Interviewer: How does a binder grip a patch of loops and short helical stretches, where an exposed tryptophan and other nonpolar groups lie among backbone atoms that need hydrogen-bond partners? That is the problem on thioredoxin from Clostridium pasteurianum.

The target sequence is: MARIINTFEFQDEVLNKSGIVIVDFFATWCASCKTLDPILDEISVYLKGKAKILKLDVNKSPEIAQKYEVSGVPIMILFRDGKAIDKIVGFQPKYVLRSKLQNLL

The starting 73-residue minibinder is: DSLVREFMEVLAEEERFRRAVARLARAGSSRRAVRTAYFQYRIPRRQFRENPDSREAIRDFREGLRQARRYLD

In silico complex, binder last:
């Protein structure tokens, strides 16, 4: 399972990282977030060495969620070299996510 | 049917949450906790209002309310 990061880890793990980091913004009340978890685990294997997938709980890090204007979950924000370059809003099936992420490599 | 009942129950739960927030805000209790609870409530509420006929959205809103309410304890 992708590692869950907190507000303090976000700086070092996302903003200060070179390369591609994908942050899955989730909440524990969110049923579709749970459905997405195994899909992201499969994609993480596919992306090994090319991109890193992390998770952030919007209830535990509301400041980060507000900064990136997260108004619904799940939402994945794609970072390249610490800068947000794209968003994937809502649940998406595996093939859509693979296609989107493959185009970033 | 059960969908209508779940819908009415979550509306009642929302009203109780709003009353609890108002009570604590008037008392001057932990302003940070009140603000955090309100922020946590907004996300599932917005998703519910966008699709109120969805059992998933109703149940997510209900669970989101329960989690947000814990900040008021």
């Amino acid at each position: 399972m992708a590692r869950i990061i907190n507000t303090f880890e976000f700086q070092d793990e996302v903003l200060n990282k070179s390369g591609i980091v994908i942050v899955d913004f989730f909440a524990t009340w969110c049923a579709s977030c749970k459905t997405l978890d195994p899909i992201l685990d499969e994609i993480s294997v596919y992306l090994k060495g090319k991109a890193k997938i992390l998770k952030l709980d919007v209830n535990k890090s509301p400041e980060i969620a507000q900064k990136y204007e997260v108004s619904g979950v799940p939402i994945m924000i794609l970072f390249r070299d610490g800068k947000a370059i794209d968003k994937i809003v809502g649940f998406q099936p595996k093939y859509v996510l693979r296609s989107k992420l493959q185009n970033l490599l | 049917d059960s969908l209508v009942r779940e819908f009415m129950e979550v509306l009642a739960e929302e009203e109780r949450f709003r009353r609890a927030v108002a009570r604590l805000a008037r008392a001057g209790s932990s302003r940070r906790a009140v603000r955090t609870a309100y922020f946590q409530y907004r996300i599932p509420r917005r998703q519910f209002r966008e699709n109120p006929d969805s059992r998933e959205a109703i149940r997510d809103f209900r669970e989101g309310l329960r989690q947000a309410r814990r900040y008021l304890d």

Designer: The binder's second and third helices cover target Trp29, the stretch from Val58 to Gln66, and the loop from Val70 to Val73. Every structure and effect here is a computed prediction, with no binding measurements behind it. Each step is compared with the parent sequence, the best design up to that point.

Interviewer: With the replacement D60N, would the binder hold the target more firmly?

Designer: No, less firmly in the prediction. Binder Asp60, in helix 3, lies against target Trp29 and Cys30 and hydrogen-bonds to the backbone of Ala31. With asparagine, no reliable bound arrangement emerges. The two are similar in size, so the charged carboxylate may be the better partner for that backbone NH.

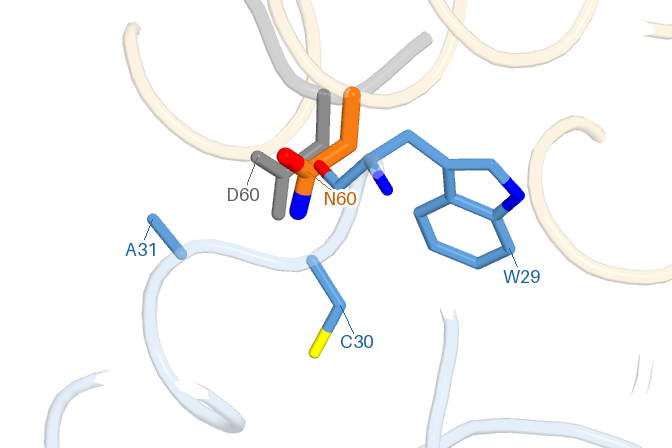
D60N beside target Trp29, Cys30 and Ala31, with the old side chain gray, the new one orange and target residues blue. The close-ups each come from a single predicted structure, whose polar contacts are dashed; the text follows the consensus of the predictions, so the two can differ.

Interviewer: How would you classify the effect of F39N on binding?

Designer: Decreased, as modelled. Binder Phe39, in helix 2, rests on target Pro62 and Gln66. The asparagine variant cannot be placed with confidence, plausibly because a small amide cannot supply the ring's broad nonpolar surface.

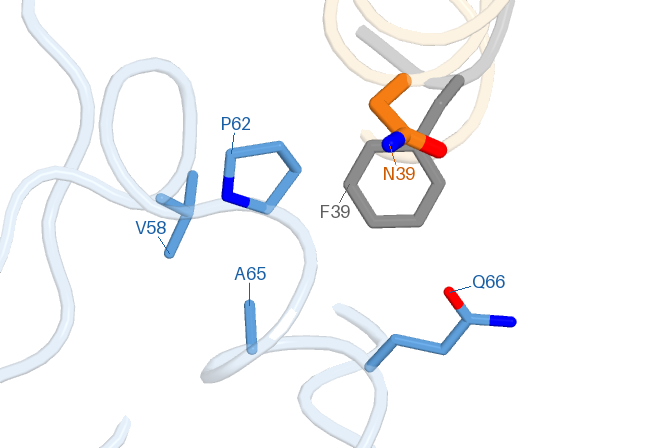
F39N with target Val58, Pro62, Ala65 and Gln66.

Interviewer: How does binding shift, if at all, with E63M, Q67N and Y71L together?

Designer: It is predicted to shift downward. In binder helix 3, Glu63 and Gln67 both lean on target Trp29, Gln67 hydrogen-bonds to Thr28 and Asn59, and Tyr71 just grazes Asn59. Shortening the glutamine could put its partners out of reach, but the variant's placement is uncertain and no single replacement can be blamed.

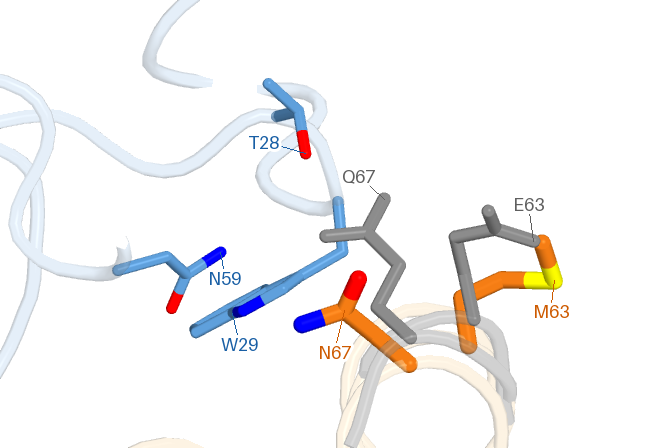
Q67N and E63M with target Thr28, Trp29 and Asn59.

Interviewer: Any binding penalty from combining R32F, F39V and Q67E?

Designer: Yes, a predicted penalty. Binder Arg32, in helix 2, only brushes target Glu63. Valine shrinks the side chain that covers target Pro62 and Gln66, while glutamate removes a hydrogen-bond donor beside Thr28 and Asn59. Either might hurt, but there is no dependable complex to inspect. The starting design remains the parent sequence.

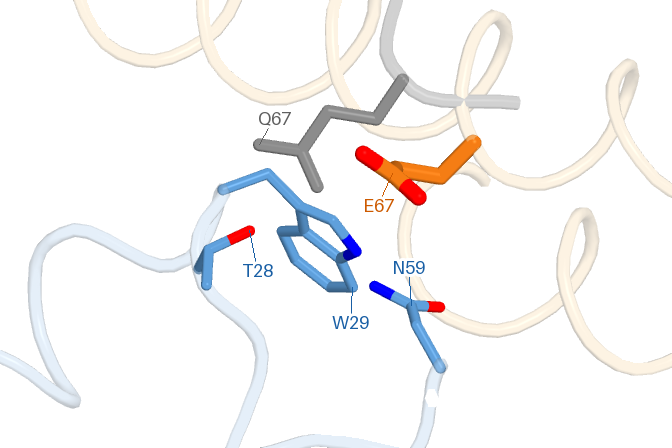
Q67E with target Thr28, Trp29 and Asn59.

Interviewer: What is the expected outcome of Q47N?

Designer: Probably improved binding. Binder Gln47, in helix 2, touches target Trp29 and Gly72 and hydrogen-bonds to the Val73 backbone. Asparagine keeps that bond and the tryptophan contact, and packs against Val73 instead of Gly72.

Further along, binder Thr36 gains contact with target Pro62 and a hydrogen bond to Gln66, while binder Gln40 moves its backbone hydrogen bond from target Asn59 to Val58. The shorter amide seems to let the helix settle differently. Q47N enters the parent sequence.

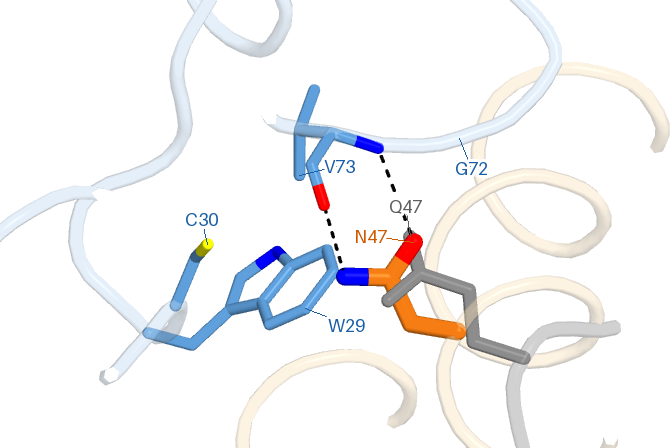
Q47N with target Trp29, Cys30, Gly72 and Val73.

Interviewer: Would F39W give a firmer hold?

Designer: No, a much weaker one is predicted. Binder Phe39 now sits against target Ala65, Gln66 and Val70, and with tryptophan the model finds no convincing way to dock the binder. Since asparagine also fares poorly, I infer that this spot wants a nonpolar group of about phenylalanine's size.

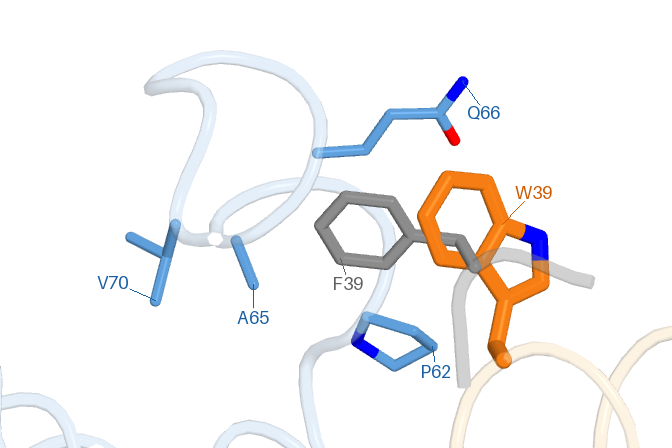
F39W with target Pro62, Ala65, Gln66 and Val70.

Interviewer: Is binding increased, decreased or unchanged by Q40L?

Designer: Greatly increased, by the prediction. Binder Gln40, in helix 2, hydrogen-bonds to target Asn59 and the Val58 backbone and touches Pro62. Leucine gives up those bonds and nestles against all three residues. Binder Ile43 gains contact with target Ser71 and binder Gln67 a hydrogen bond to Asn59, though the Thr36 bond to target Gln66 and the Arg46 contact with target Gly72 disappear.

Burying a hydrocarbon beside valine and proline probably pays better than burying an amide, which must first shed its water. Q40L is carried forward.

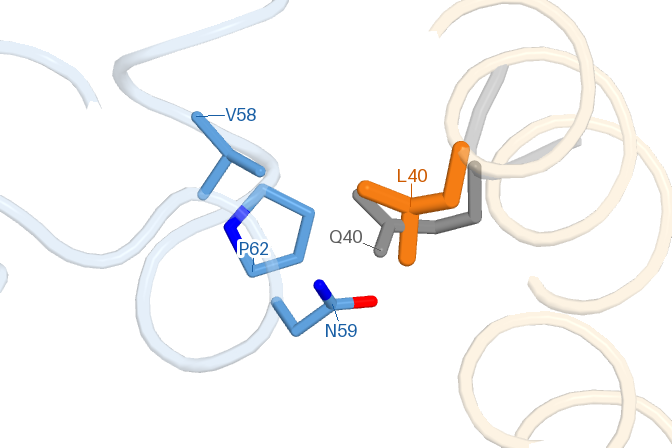
Q40L with target Val58, Asn59 and Pro62.

Interviewer: Which way does binding move with R32M, N47M and D60F?

Designer: Sharply downward in the model. In the parent sequence, binder Arg32 forms a salt bridge with target Glu63, while binder Asn47 and Asp60 flank target Trp29 and bond to the backbones of Val73 and Ala31, respectively. The new side chains are poorly suited to any of these polar roles, and no trustworthy complex results. How the loss divides among them is unknown.

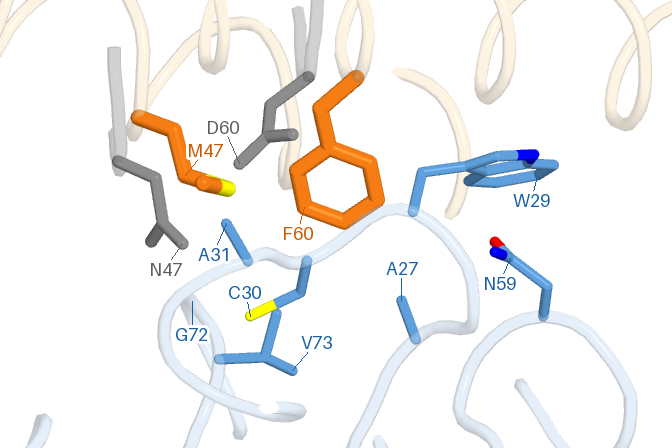
D60F and N47M with target Ala27, Trp29, Cys30, Ala31, Asn59, Gly72 and Val73.

Interviewer: Does Y71R carry a binding penalty?

Designer: Yes, the prediction shows one. Binder Tyr71 now hydrogen-bonds to the backbone of target Asn59 and rests on Pro62. Arginine does both too, but binder Leu40, Ile43 and Gln67 lose their packing against target Val58, Ser71 and Asn59, respectively. A flexible, charged chain may support the surrounding fit less well than a ring.

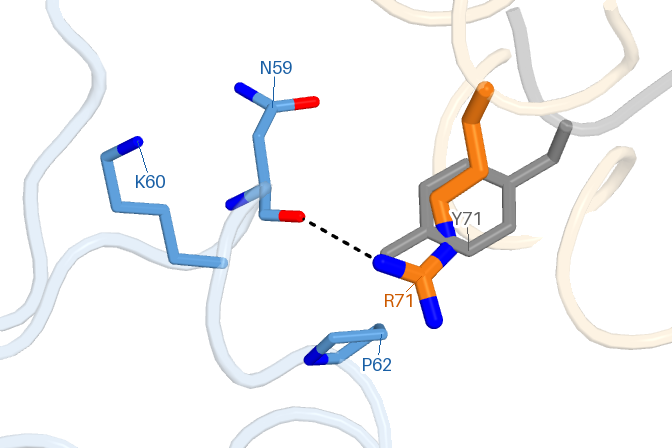
Y71R with target Asn59, Lys60 and Pro62.

Interviewer: What should we expect from T36A?

Designer: Probably much diminished binding. Both threonine and alanine at this helix 2 position touch target Pro62. Elsewhere, binder Ile43 loses target Ser71, binder Gln67 stops packing against Asn59, and binder Tyr71 loses its backbone hydrogen bond. Threonine's extra bulk may help set the helix's position, though the local contact does not explain so large an effect.

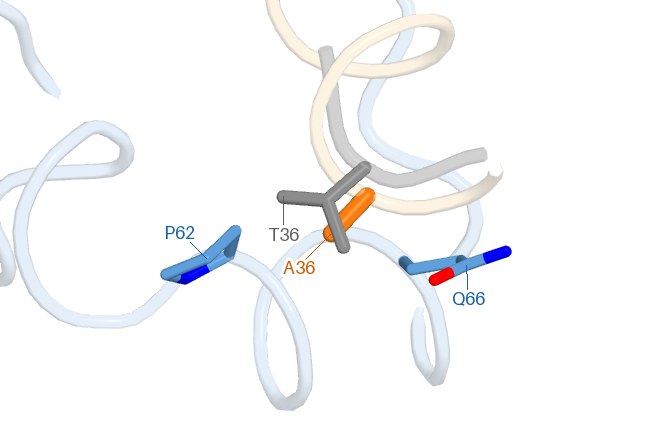
T36A with target Pro62 and Gln66.

Interviewer: Would the binder hold on more firmly with E63V?

Designer: No, far less firmly, as computed. Valine still touches target Trp29, as binder Glu63 does. However, binder Asn47 loses both its Trp29 contact and its bond to the Val73 backbone, and binder Ile43 loses target Ser71. A short, branched residue, also less suited to a helix, may change how the binder sits around the tryptophan.

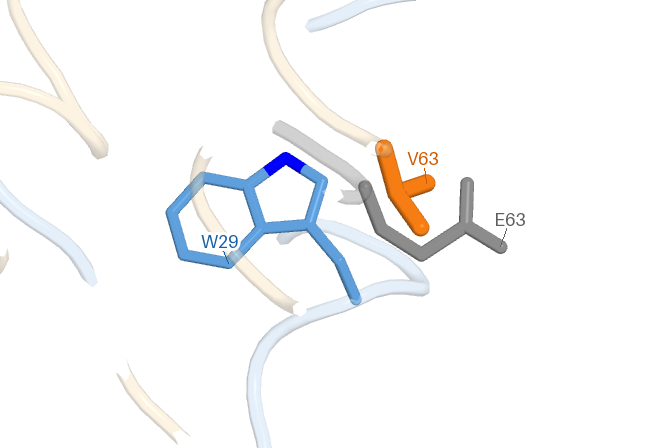
E63V with target Trp29.

Interviewer: How would you classify P44A, E56Q and Y71F together?

Designer: Predicted binding is increased. Binder Ala44, in helix 2, keeps proline's contact with target Trp29, and binder Gln56, in helix 3, keeps glutamate's contact with Ala31. Binder Phe71 stays on target Pro62 but gives up the hydrogen bond to the Asn59 backbone, while binder Ile43 gains target Val70.

Alanine could steady the helix, glutamine removes a charge, and phenylalanine preserves the ring, but their contributions cannot be separated. All three join the parent sequence.

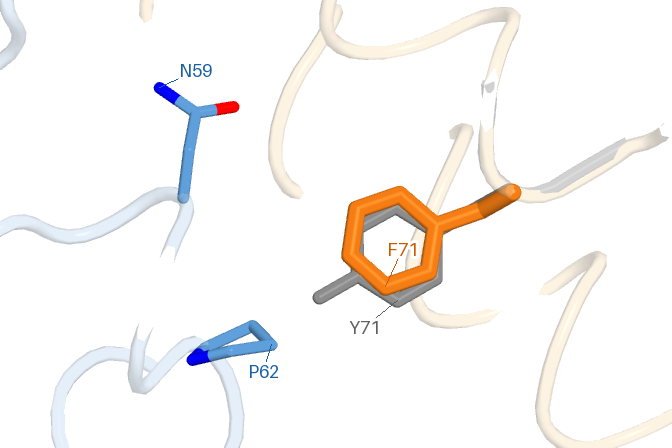
Y71F with target Asn59 and Pro62.

Interviewer: How does binding shift with R46N, N47D and Q67N?

Designer: Steeply downward, the model predicts. Binder Arg46, in helix 2, lies against target Ser71, whereas asparagine hardly reaches Ser71 or Gly72. Binder Asp47 keeps target Trp29 but loses Val73 and its backbone bond, perhaps because aspartate cannot donate a hydrogen bond. Binder Asn67 still touches target Asn59 but bonds to neither it nor Thr28.

Binder Ile43 also loses target Val70, and binder Gln56 and Asp60 lose their links to Ala31. A regained salt bridge from binder Arg32 to target Glu63 does not appear to offset the combined damage.

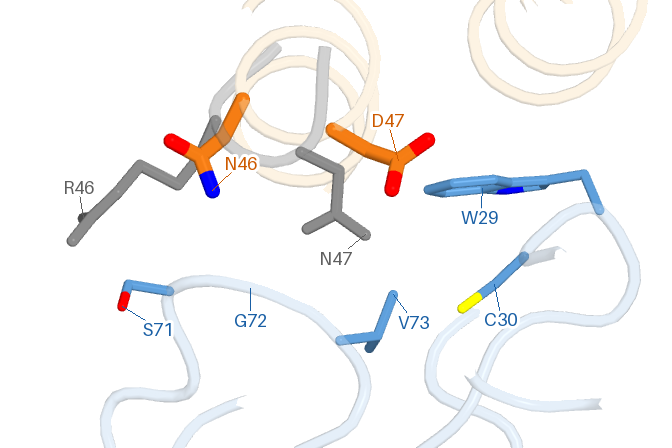
N47D and R46N with target Trp29, Cys30, Ser71, Gly72 and Val73.

Interviewer: Any penalty from F39Y, A68Q and F71E?

Designer: Yes, a large predicted one. Binder Tyr39 adds hydrogen bonds to the backbones of target Ala65, Gln66 and Val70, and binder Gln68, in helix 3, bonds to Asn59, which alanine only skims. But binder Glu71 leaves target Pro62, binder Gln67 loses its bonds to Thr28 and Asn59, and binder Ile43 loses Val70. The cause is not isolated, yet new hydrogen bonds evidently need not make a better design.

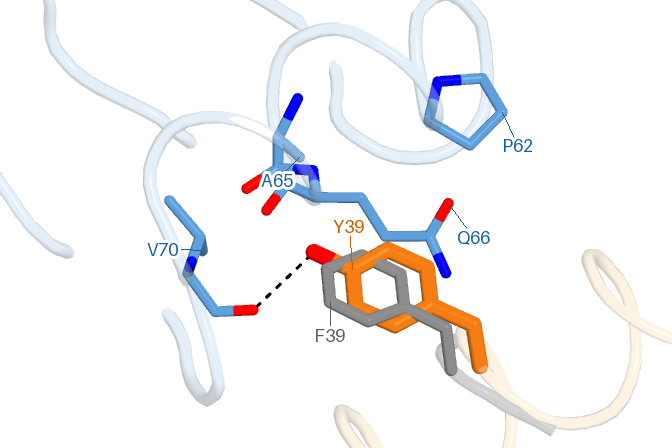
F39Y with target Pro62, Ala65, Gln66 and Val70.

Interviewer: What is the expected outcome of L24E?

Designer: Probably unchanged binding. Binder position 24 is in helix 1, and neither leucine nor glutamate has a lasting contact with the target. The parent sequence stays as it is.

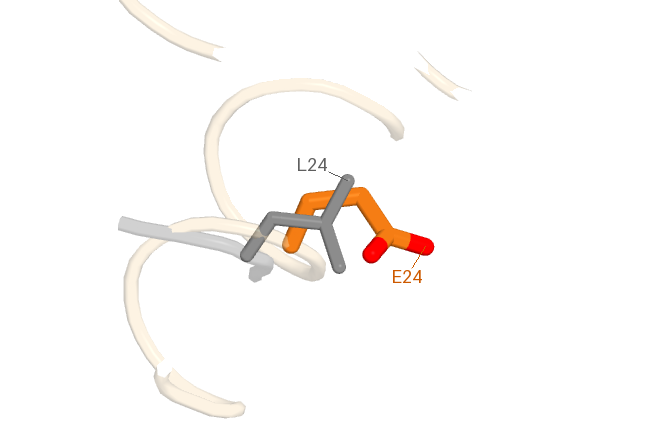
L24E, with no target residue close enough to be drawn.

Interviewer: Would V21L tighten the hold?

Designer: No, the predicted hold is about as firm as before. This helix 1 position is also away from the target, so leucine's extra carbon adds nothing to the interface. Valine stays.

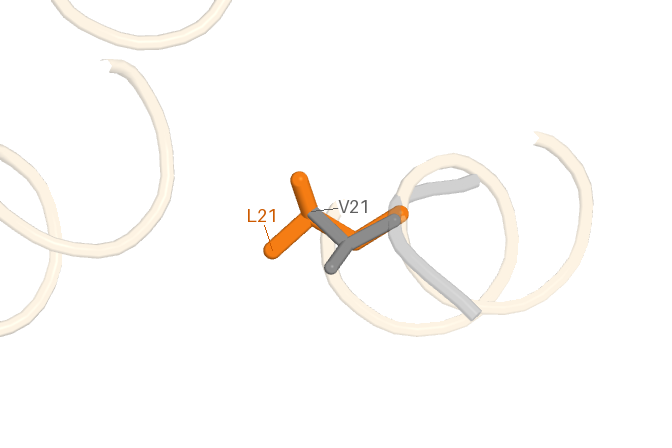
V21L, with no target residue near enough to show.

Interviewer: How would you classify E50A?

Designer: Essentially unchanged in the prediction. Binder Glu50 belongs to helix 2 but has no persistent partner on the target, and neither does alanine. The replacement is not kept.

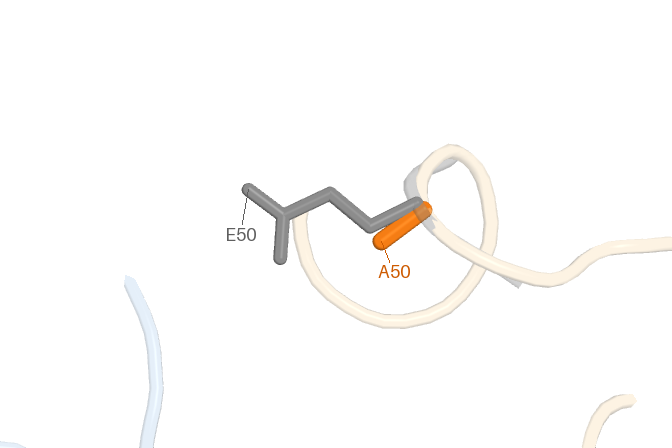
E50A, with no target residue within drawing distance.

Interviewer: Does binding shift with R35Q?

Designer: Predicted binding doesn't appreciably shift. At this helix 2 position, arginine and glutamine both merely graze target Gln66, so the charge seems to matter little. Arginine stays.

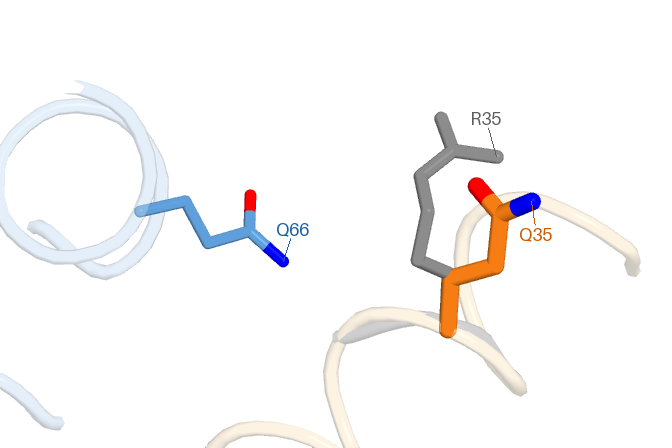
R35Q with target Gln66.

Interviewer: Which design comes out best overall?

Designer: The one carrying Q40L, P44A, Q47N, E56Q and Y71F. Its interface is modelled with confidence, and it is predicted to bind far better than the start.

Its sequence is: DSLVREFMEVLAEEERFRRAVARLARAGSSRRAVRTAYFLYRIARRNFRENPDSRQAIRDFREGLRQARRFLD

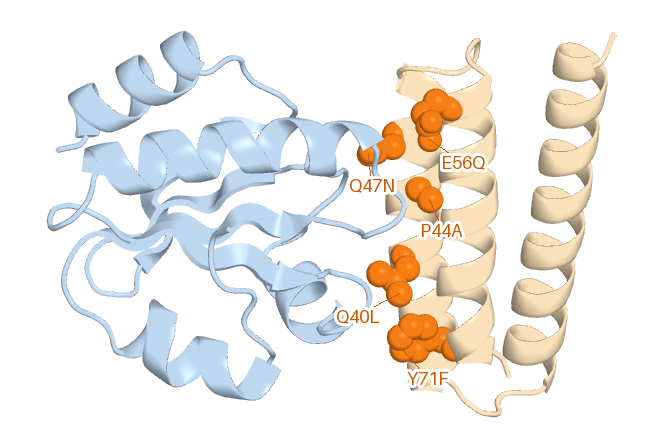
The whole final complex, with the target pale blue, the binder pale orange and side chains that differ from the start as orange spheres.

Interviewer: What does this target want from a binder?

Designer: The predictions favor a closely fitted nonpolar core: binder Leu40 against target Val58, Asn59 and Pro62, and Phe39 against Ala65, Gln66 and Val70. Binder Thr36 and a ring at 71 cover target Pro62. Binder Ile43 spans target Trp29, Val58 and the Val70 to Val73 loop, although no replacement tests it.

Around target Trp29, they favor binder Glu63 and two short polar anchors, Asn47 to the Val73 backbone and Asp60 to the Ala31 backbone. Binder Gln67 bonds to target Thr28 and Asn59, but the evidence for keeping it comes only from combined replacements.

They disfavor asparagine or tryptophan at binder position 39, alanine at 36, asparagine at 60, valine at 63 and arginine at 71, and show little to gain from the peripheral positions tried. Above all, they favor side chains that preserve the fit of the whole interface, since a replacement can keep its own contacts while its neighbors lose theirs.